# Substitutions in a nanobody against a CST complex subunit

The target is a telomere-capping CST complex subunit from Chloropicon roscoffensis, possibly a single domain of it.

Target sequence: MSIKHGEPRSVREVVCARSEDEVAQVGTRACALGDSVRIVGRLKTVLSVESVVLEDEGSEVEVDVSLSNPCRFKQGRQYQFIGELEDRRNSLGGGGAADATPILVARIARDVTGLDMALYRAGLKAQERCLREIEERSSGGR

Starting nanobody (VHH) sequence: QVQLVESGGGLVQAEGSLRLSCLVSGDTISRYVAGWYRQAPGKQREFVARINEDGETVYADSVRGRFTISKDNSKKTLYLQMGSLQPEDTAVYYCRLLRYRTYWGQGTQVTVSS

Folding the sequences together gives this model.
Amino acid sequence: MSIKHGEPRSVREVVCARSEDEVAQVGTRACALGDSVRIVGRLKTVLSVESVVLEDEGSEVEVDVSLSNPCRFKQGRQYQFIGELEDRRNSLGGGGAADATPILVARIARDVTGLDMALYRAGLKAQERCLREIEERSSGGR
Amino acid sequence: QVQLVESGGGLVQAEGSLRLSCLVSGDTISRYVAGWYRQAPGKQREFVARINEDGETVYADSVRGRFTISKDNSKKTLYLQMGSLQPEDTAVYYCRLLRYRTYWGQGTQVTVSS
């Protein structure tokens, strides 16, 4: 398995991740379970030595930090996580018949406290617009 | 294909000791974070201990001082030495390997009688 860079995504996009079957629509850029992503947000909660909650713009995602030293995470600081989206049931275990809940299994964690989040979010939106325009040009025949 | 097989479970009296093993096939164990989890009837699976590539360990508060996680890379085996066992340690114990994805074993039953 080759190491992946992780596509820049918002916390909101990651929280809405779907199965590959659901994402198999023409023109969609929705996250799928199994995708390699990178996200940035504020660490809202340390749930345990195994996981934390990352928040941005009112969206929250659980991040499995088992690959990291648990003492490094501080509530309120900003972090970049790079890793793979999994169904939480497959990653940390759990019961129930609830729909799949995405969790990010972080391979890389970086303290980025002090990052200009407005500029970062603007960059994500600019990238999304660019990719959408390319896709529309390819499919729409402009 | 990576496979994990736990062994060493059984029935033991309170204050007793038990050693669990997890044999890994299909890959080396050295580059993984390897860990033990447990699930009691009617409860969610909970973390017990993990050991990383560098040999650094993390323990759940409920087992710190009583349990010791270790590994033998040459034997591809993860261990859990459990001491001072109490009835509340009764559970199915699972090993877990994590690097790019999670692998789970099928579990081994530990029952601690009073």

Residues are numbered sequentially along each chain, not by an antibody scheme. All structures, and every verdict on whether a change helps, harms or preserves binding, are computed rather than measured.

## The site

The target's strands present the acidic Asp64, Glu84 and Glu86, along with Val105 and Arg107. Its loops supply Val49, Glu50 and the stretch from Val65 to Asn69, while Pro70, Asn90 and Ser91 lie in helices.

In the starting model, binder Arg50 and Arg96 form salt bridges with target Glu50, which also hydrogen-bonds to binder Tyr37. The binder's Phe47 and Val58 rest against target Val49, and its Val33 and Leu98 against target Leu67.

Each variant is built on the current lead, meaning the best design so far, and compared with it.

## R50H

Replacing binder Arg50, in CDR2, with histidine makes the modelled interface deteriorate sharply. Besides pairing with target Glu50, the arginine hydrogen-bonds to the backbone of target Val49 and Ser66. Histidine is shorter and usually neutral, so it probably cannot serve the acid and the backbone together. The variant has no reliable predicted placement, which leaves its contacts unknown, and the starting design remains the lead.

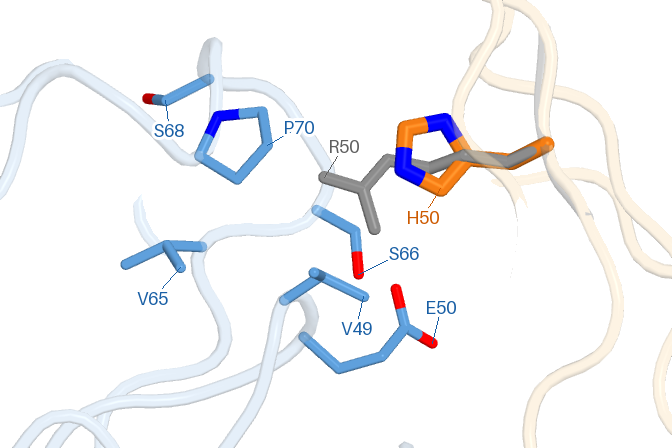
R50H overlaid on the earlier pose, with the old side chain gray, the new one orange and target residues, including Val49, Glu50 and Ser66, blue. These views use one predicted model apiece and draw its polar contacts as dashes; the text goes by what most predictions agree on, which may be fewer bonds.

## R50H/E53P

With a proline at binder position 53 accompanying the same histidine, the modelled interface again deteriorates greatly. Glu53, also in CDR2, has no consistent target partner, and the variant cannot be positioned with confidence. Proline could distort the loop, but R50H is damaging enough alone, so all that can be said is that E53P does not rescue it.

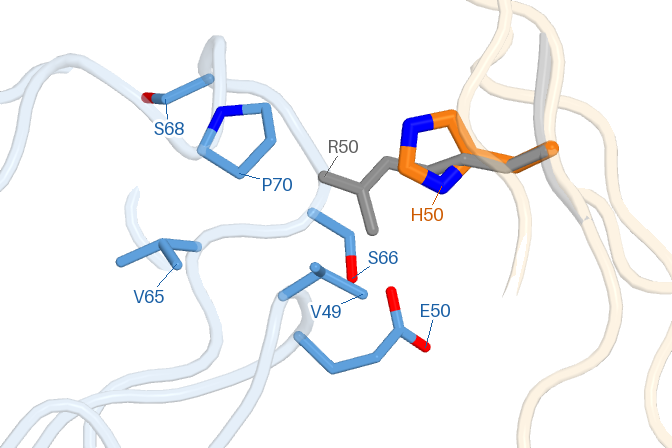
R50H from this variant, superimposed on the earlier pose beside target Val49, Glu50 and Ser66.

## V58E/R96Q

Changing binder Val58 in CDR2 to glutamate and Arg96 in CDR3 to glutamine causes a large deterioration of the modelled interface. In the lead, Val58 lies against target Val49 and Pro70. Arg96 forms salt bridges with target Glu50 and Asp64, and hydrogen-bonds to target Ser66 and the Ser91 backbone.

No dependable binding geometry emerges for the variant. Putting a charge against a nonpolar patch and removing the partner of the target's acids are both plausible causes, and their effects cannot be separated.

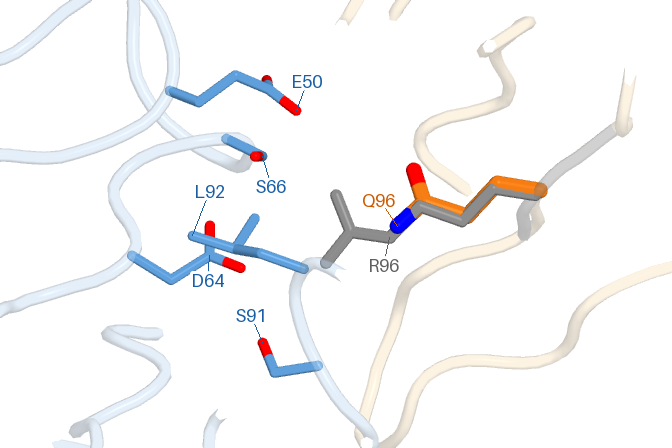
R96Q overlaid on the earlier pose, among target Glu50, Asp64, Ser66 and Ser91.

## L98K

When lysine replaces binder Leu98 in CDR3, the modelled interface improves greatly. Leucine offers only nonpolar contact with target Leu67 and Val105. Lysine keeps that contact and adds salt bridges to target Asp64 and Glu86, plus a hydrogen bond to target Ser91. It seems to suit this mixed surface because it carries a positive charge at the end of a hydrocarbon stem.

The neighbours adjust as well. Binder Tyr100 now meets target Lys4 and binder Thr102 hydrogen-bonds to target Glu86, while binder Arg96 gives up its salt bridge to target Asp64. L98K is carried forward in the new lead.

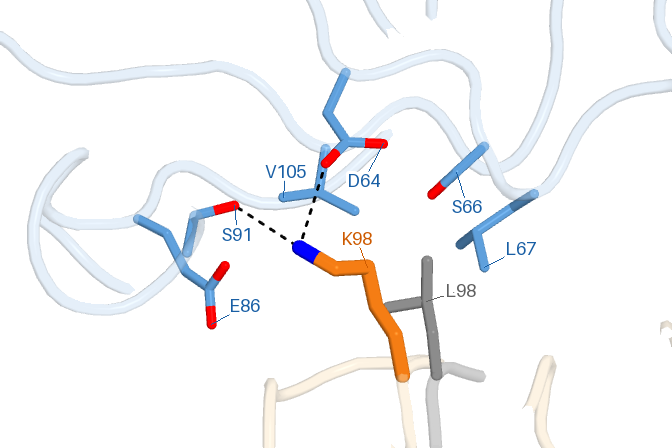
L98K with target Asp64, Leu67, Glu86, Ser91 and Val105.

## R50H on the Lys98 background

Histidine at binder position 50, now in the presence of Lys98, makes the modelled interface deteriorate. This time the new contacts can be read. His50 hydrogen-bonds to target Glu50 and still touches target Ser66, but the salt bridge and the bonds to the target backbone are gone.

Binder Val58 also loses contact with target Pro70, and binder Arg96 its hydrogen bond to target Ser66. This suggests that Arg50 helps seat the surrounding residues, and the current lead keeps it.

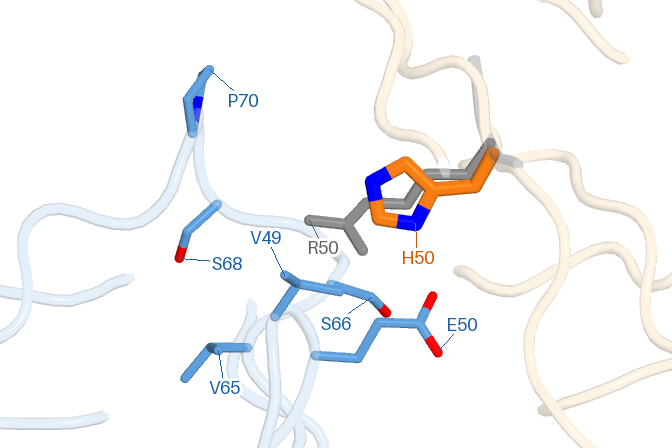
R50H beside target Val49, Glu50, Ser66 and Pro70.

## R50L/Y100K

The modelled interface deteriorates severely with leucine at binder position 50 and lysine at CDR3 position 100. Leucine's side chain can make none of arginine's polar bonds. The other substitution removes an aromatic ring that lies against target Met1, Lys4, Glu84 and Arg107, and brings a positive charge to a patch that already holds basic residues. Either could be costly, but the predicted complex is too uncertain to show how.

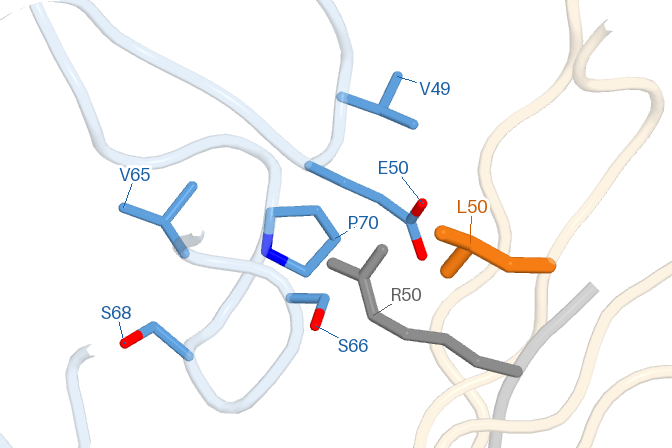
R50L with target Val49, Glu50 and Ser66.

## R50K/T102Q

Lysine for binder Arg50, together with glutamine for Thr102 in CDR3, brings a steep deterioration in the modelled interface. In the current lead, Thr102 hydrogen-bonds to target Glu86 through both backbone and side chain, and sits against target Ser91.

The variant yields no trustworthy arrangement. Lysine preserves the charge at position 50 but lacks arginine's flat, branched set of hydrogen-bond donors, and glutamine may be too long for threonine's place. Neither substitution can be blamed individually.

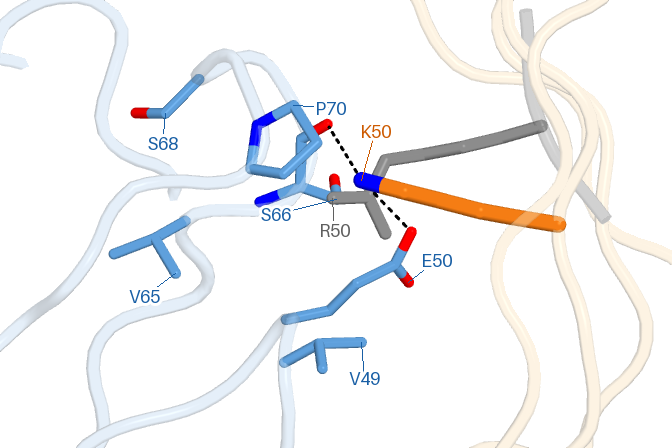
R50K near target Val49, Glu50 and Ser66.

## E56Q

Swapping binder Glu56 in CDR2 for glutamine leaves the modelled interface essentially unchanged. Both side chains merely graze target Asn69. They are similar in size and both polar, so the negative charge appears to matter little in this background. The current lead retains Glu56.

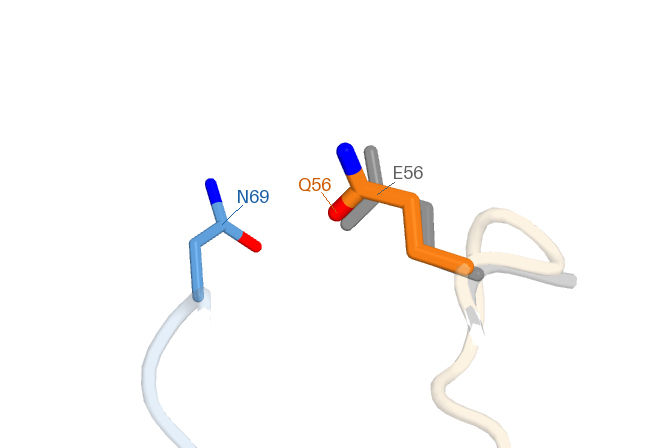
E56Q next to target Asn69.

## Y100W/T102D

This variant puts tryptophan at binder position 100 and aspartate at 102, and the modelled interface deteriorates heavily. Tryptophan may be too bulky for the place Tyr100 occupies by target Glu84 and Arg107. Aspartate replaces a hydroxyl that bonds to target Glu86 with a charge likely to repel it. Both explanations are inferences from the lead, since the variant's own placement is unresolved.

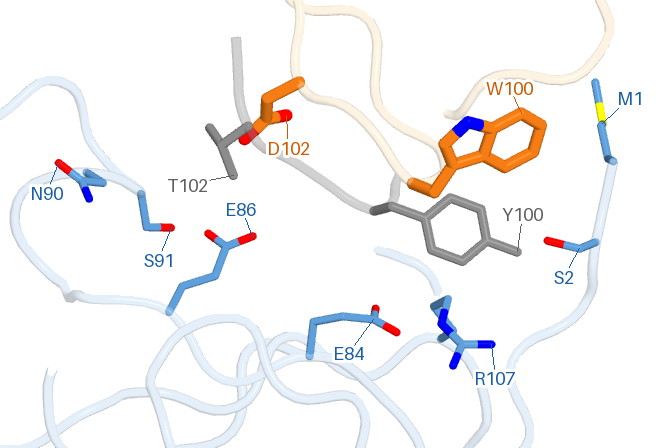
Y100W/T102D with target Met1, Glu84, Glu86, Ser91 and Arg107.

## V33S/R101Y

With serine for binder Val33 in CDR1 and tyrosine for Arg101 in CDR3, the modelled interface improves. Val33 rests on target Leu67, whereas the smaller serine only brushes that residue and target Ser66. Arg101 hardly reaches target Glu86, whereas tyrosine lies against both Glu86 and Asn90 of the target and hydrogen-bonds to the latter.

New hydrogen bonds also join binder Asn52 to the target Ser66 backbone, binder Glu56 to target Asn69, and the binder Thr102 backbone to target Asn90. Binder Lys98 loses its contact with target Leu67 and its salt bridge to target Glu86.

The serine may let CDR2 settle closer while the tyrosine extends the CDR3 contact surface, but the credit belongs to the pair. Both join L98K in the current lead.

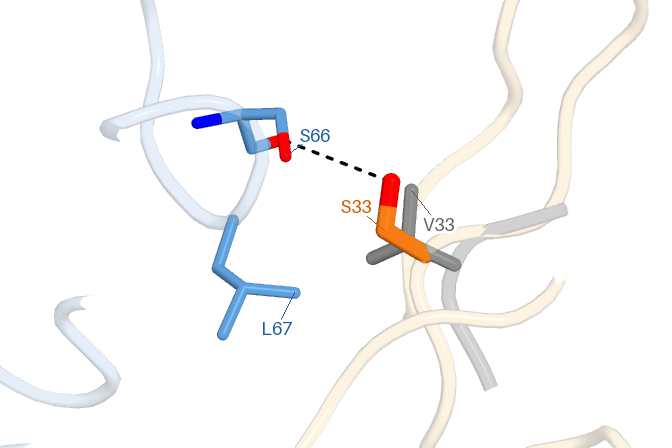
V33S beside target Ser66 and Leu67.

## R50H/Y100Q

Combining histidine at binder position 50 with glutamine at 100 makes the modelled interface deteriorate drastically. In the current lead, Arg50 bonds to the backbone of target Ser68 as well as Val49 and Ser66, and Tyr100 leans on target Lys4, Glu84 and Arg107. The variant finds no convincing position. The result agrees with the earlier histidine variants and says little about Y100Q itself.

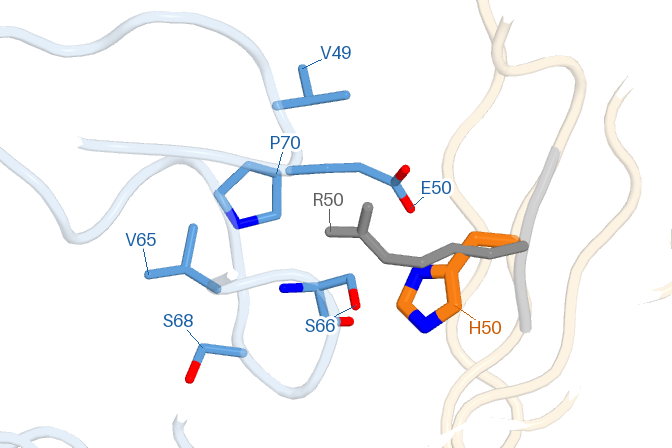
R50H placed on the earlier pose, with target Val49, Glu50, Ser66 and Ser68.

## E56V

A large deterioration of the modelled interface follows when valine replaces binder Glu56. The glutamate now hydrogen-bonds to target Asn69 and lies against it, while the short, nonpolar valine scarcely reaches it. Binder Lys98 regains contact with target Leu67, which evidently does not compensate.

Glutamine's earlier neutral result hints that length and polarity matter more here than charge. That comparison needs caution, because E56Q belongs to a background without the hydrogen bond.

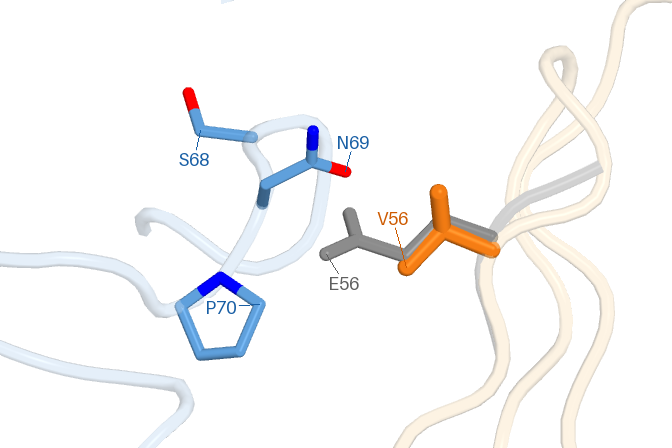
E56V with target Ser68, Asn69 and Pro70.

## R99Q

Glutamine in place of binder Arg99, in CDR3, causes the modelled interface to deteriorate sharply. The arginine makes only glancing contact with target Leu67, Glu84, Val105 and Arg107, and the variant cannot be placed reliably, so the contacts do not explain the loss. A role in loop shape or in longer-range attraction to the acidic site is possible.

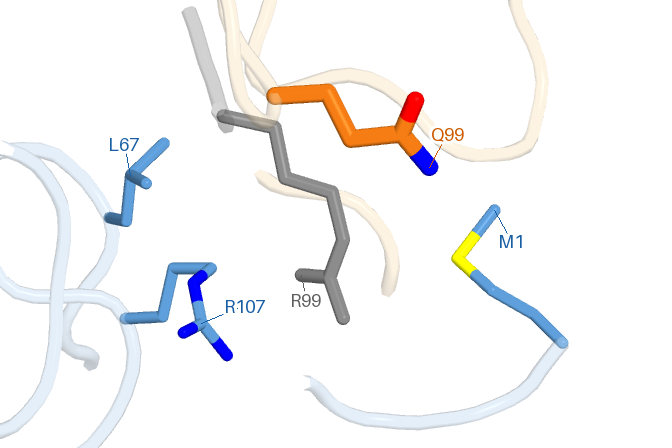
R99Q near target Met1, Leu67 and Arg107.

## Y100F/T102I

The modelled interface deteriorates greatly when binder Tyr100 becomes phenylalanine and Thr102 becomes isoleucine. Each substitution removes a hydroxyl. Threonine's bonds to target Glu86, which isoleucine's side chain cannot do, and tyrosine's may suit the charged surroundings of target Lys4, Glu84 and Arg107. With no credible model of this complex and no single substitutions to compare, their shares remain unknown.

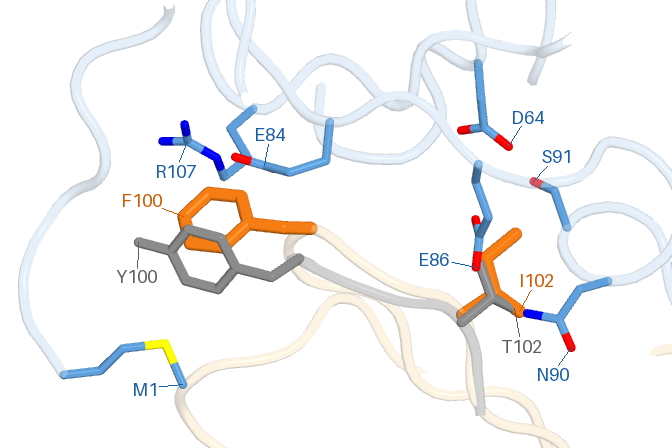
Y100F/T102I superimposed on the earlier pose, near target Glu84, Glu86, Asn90 and Arg107.

## D27S

Serine for binder Asp27, in CDR1, produces a severe deterioration of the modelled interface. Asp27 has no persistent contact with the target, and the variant's position is uncertain. The contacts offer no explanation, and the current lead stands.

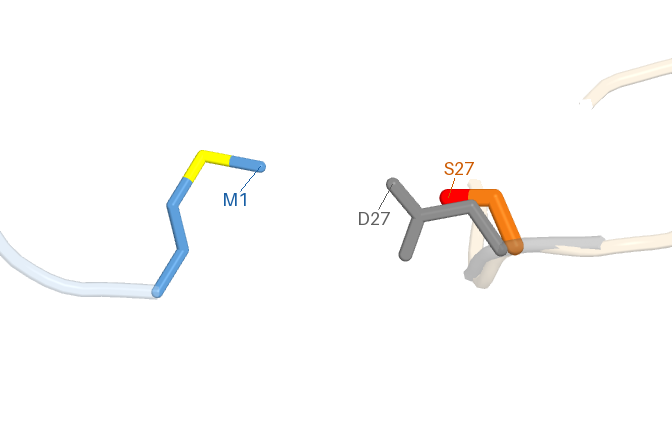
D27S overlaid on the earlier pose, with target Met1.

## The resulting design

The best design overall is V33S/L98K/R101Y. Its modelled interface is greatly improved over the start and is predicted with confidence.

Final sequence: QVQLVESGGGLVQAEGSLRLSCLVSGDTISRYSAGWYRQAPGKQREFVARINEDGETVYADSVRGRFTISKDNSKKTLYLQMGSLQPEDTAVYYCRLKRYYTYWGQGTQVTVSS

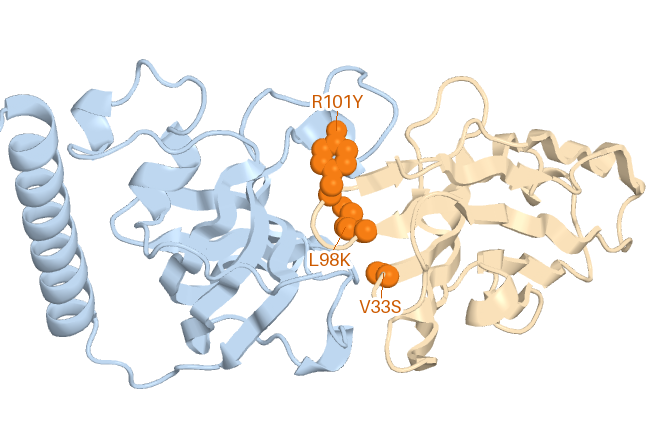
The final complex, with the target pale blue, the binder pale orange and the side chains changed by V33S/L98K/R101Y as orange spheres.

## What this target wants from a binder

The predictions favor long, positively charged side chains facing the target's acids. Binder Arg50 pairs with target Glu50 while bonding to nearby backbone, binder Arg96 shares that same acid, and binder Lys98 reaches target Asp64 while resting on target Val105.

Around this centre, they favor hydrogen-bonding side chains: binder Tyr37 at target Glu50, binder Glu56 at target Asn69, binder Thr102 at target Glu86, and binder Tyr101 at target Asn90, the last tested only alongside the small Ser33. Binder Phe47, Val58, Tyr100 and Trp104 supply aromatic or nonpolar packing.

The predictions disfavor histidine at binder position 50 and valine at 56. Every other variant that replaces binder Arg50, Val58, Arg96, Tyr100 or Thr102 also fares poorly, though always with a second substitution present. They also favor keeping binder Asp27 and Arg99, since a residue with little visible contact is not necessarily free to change.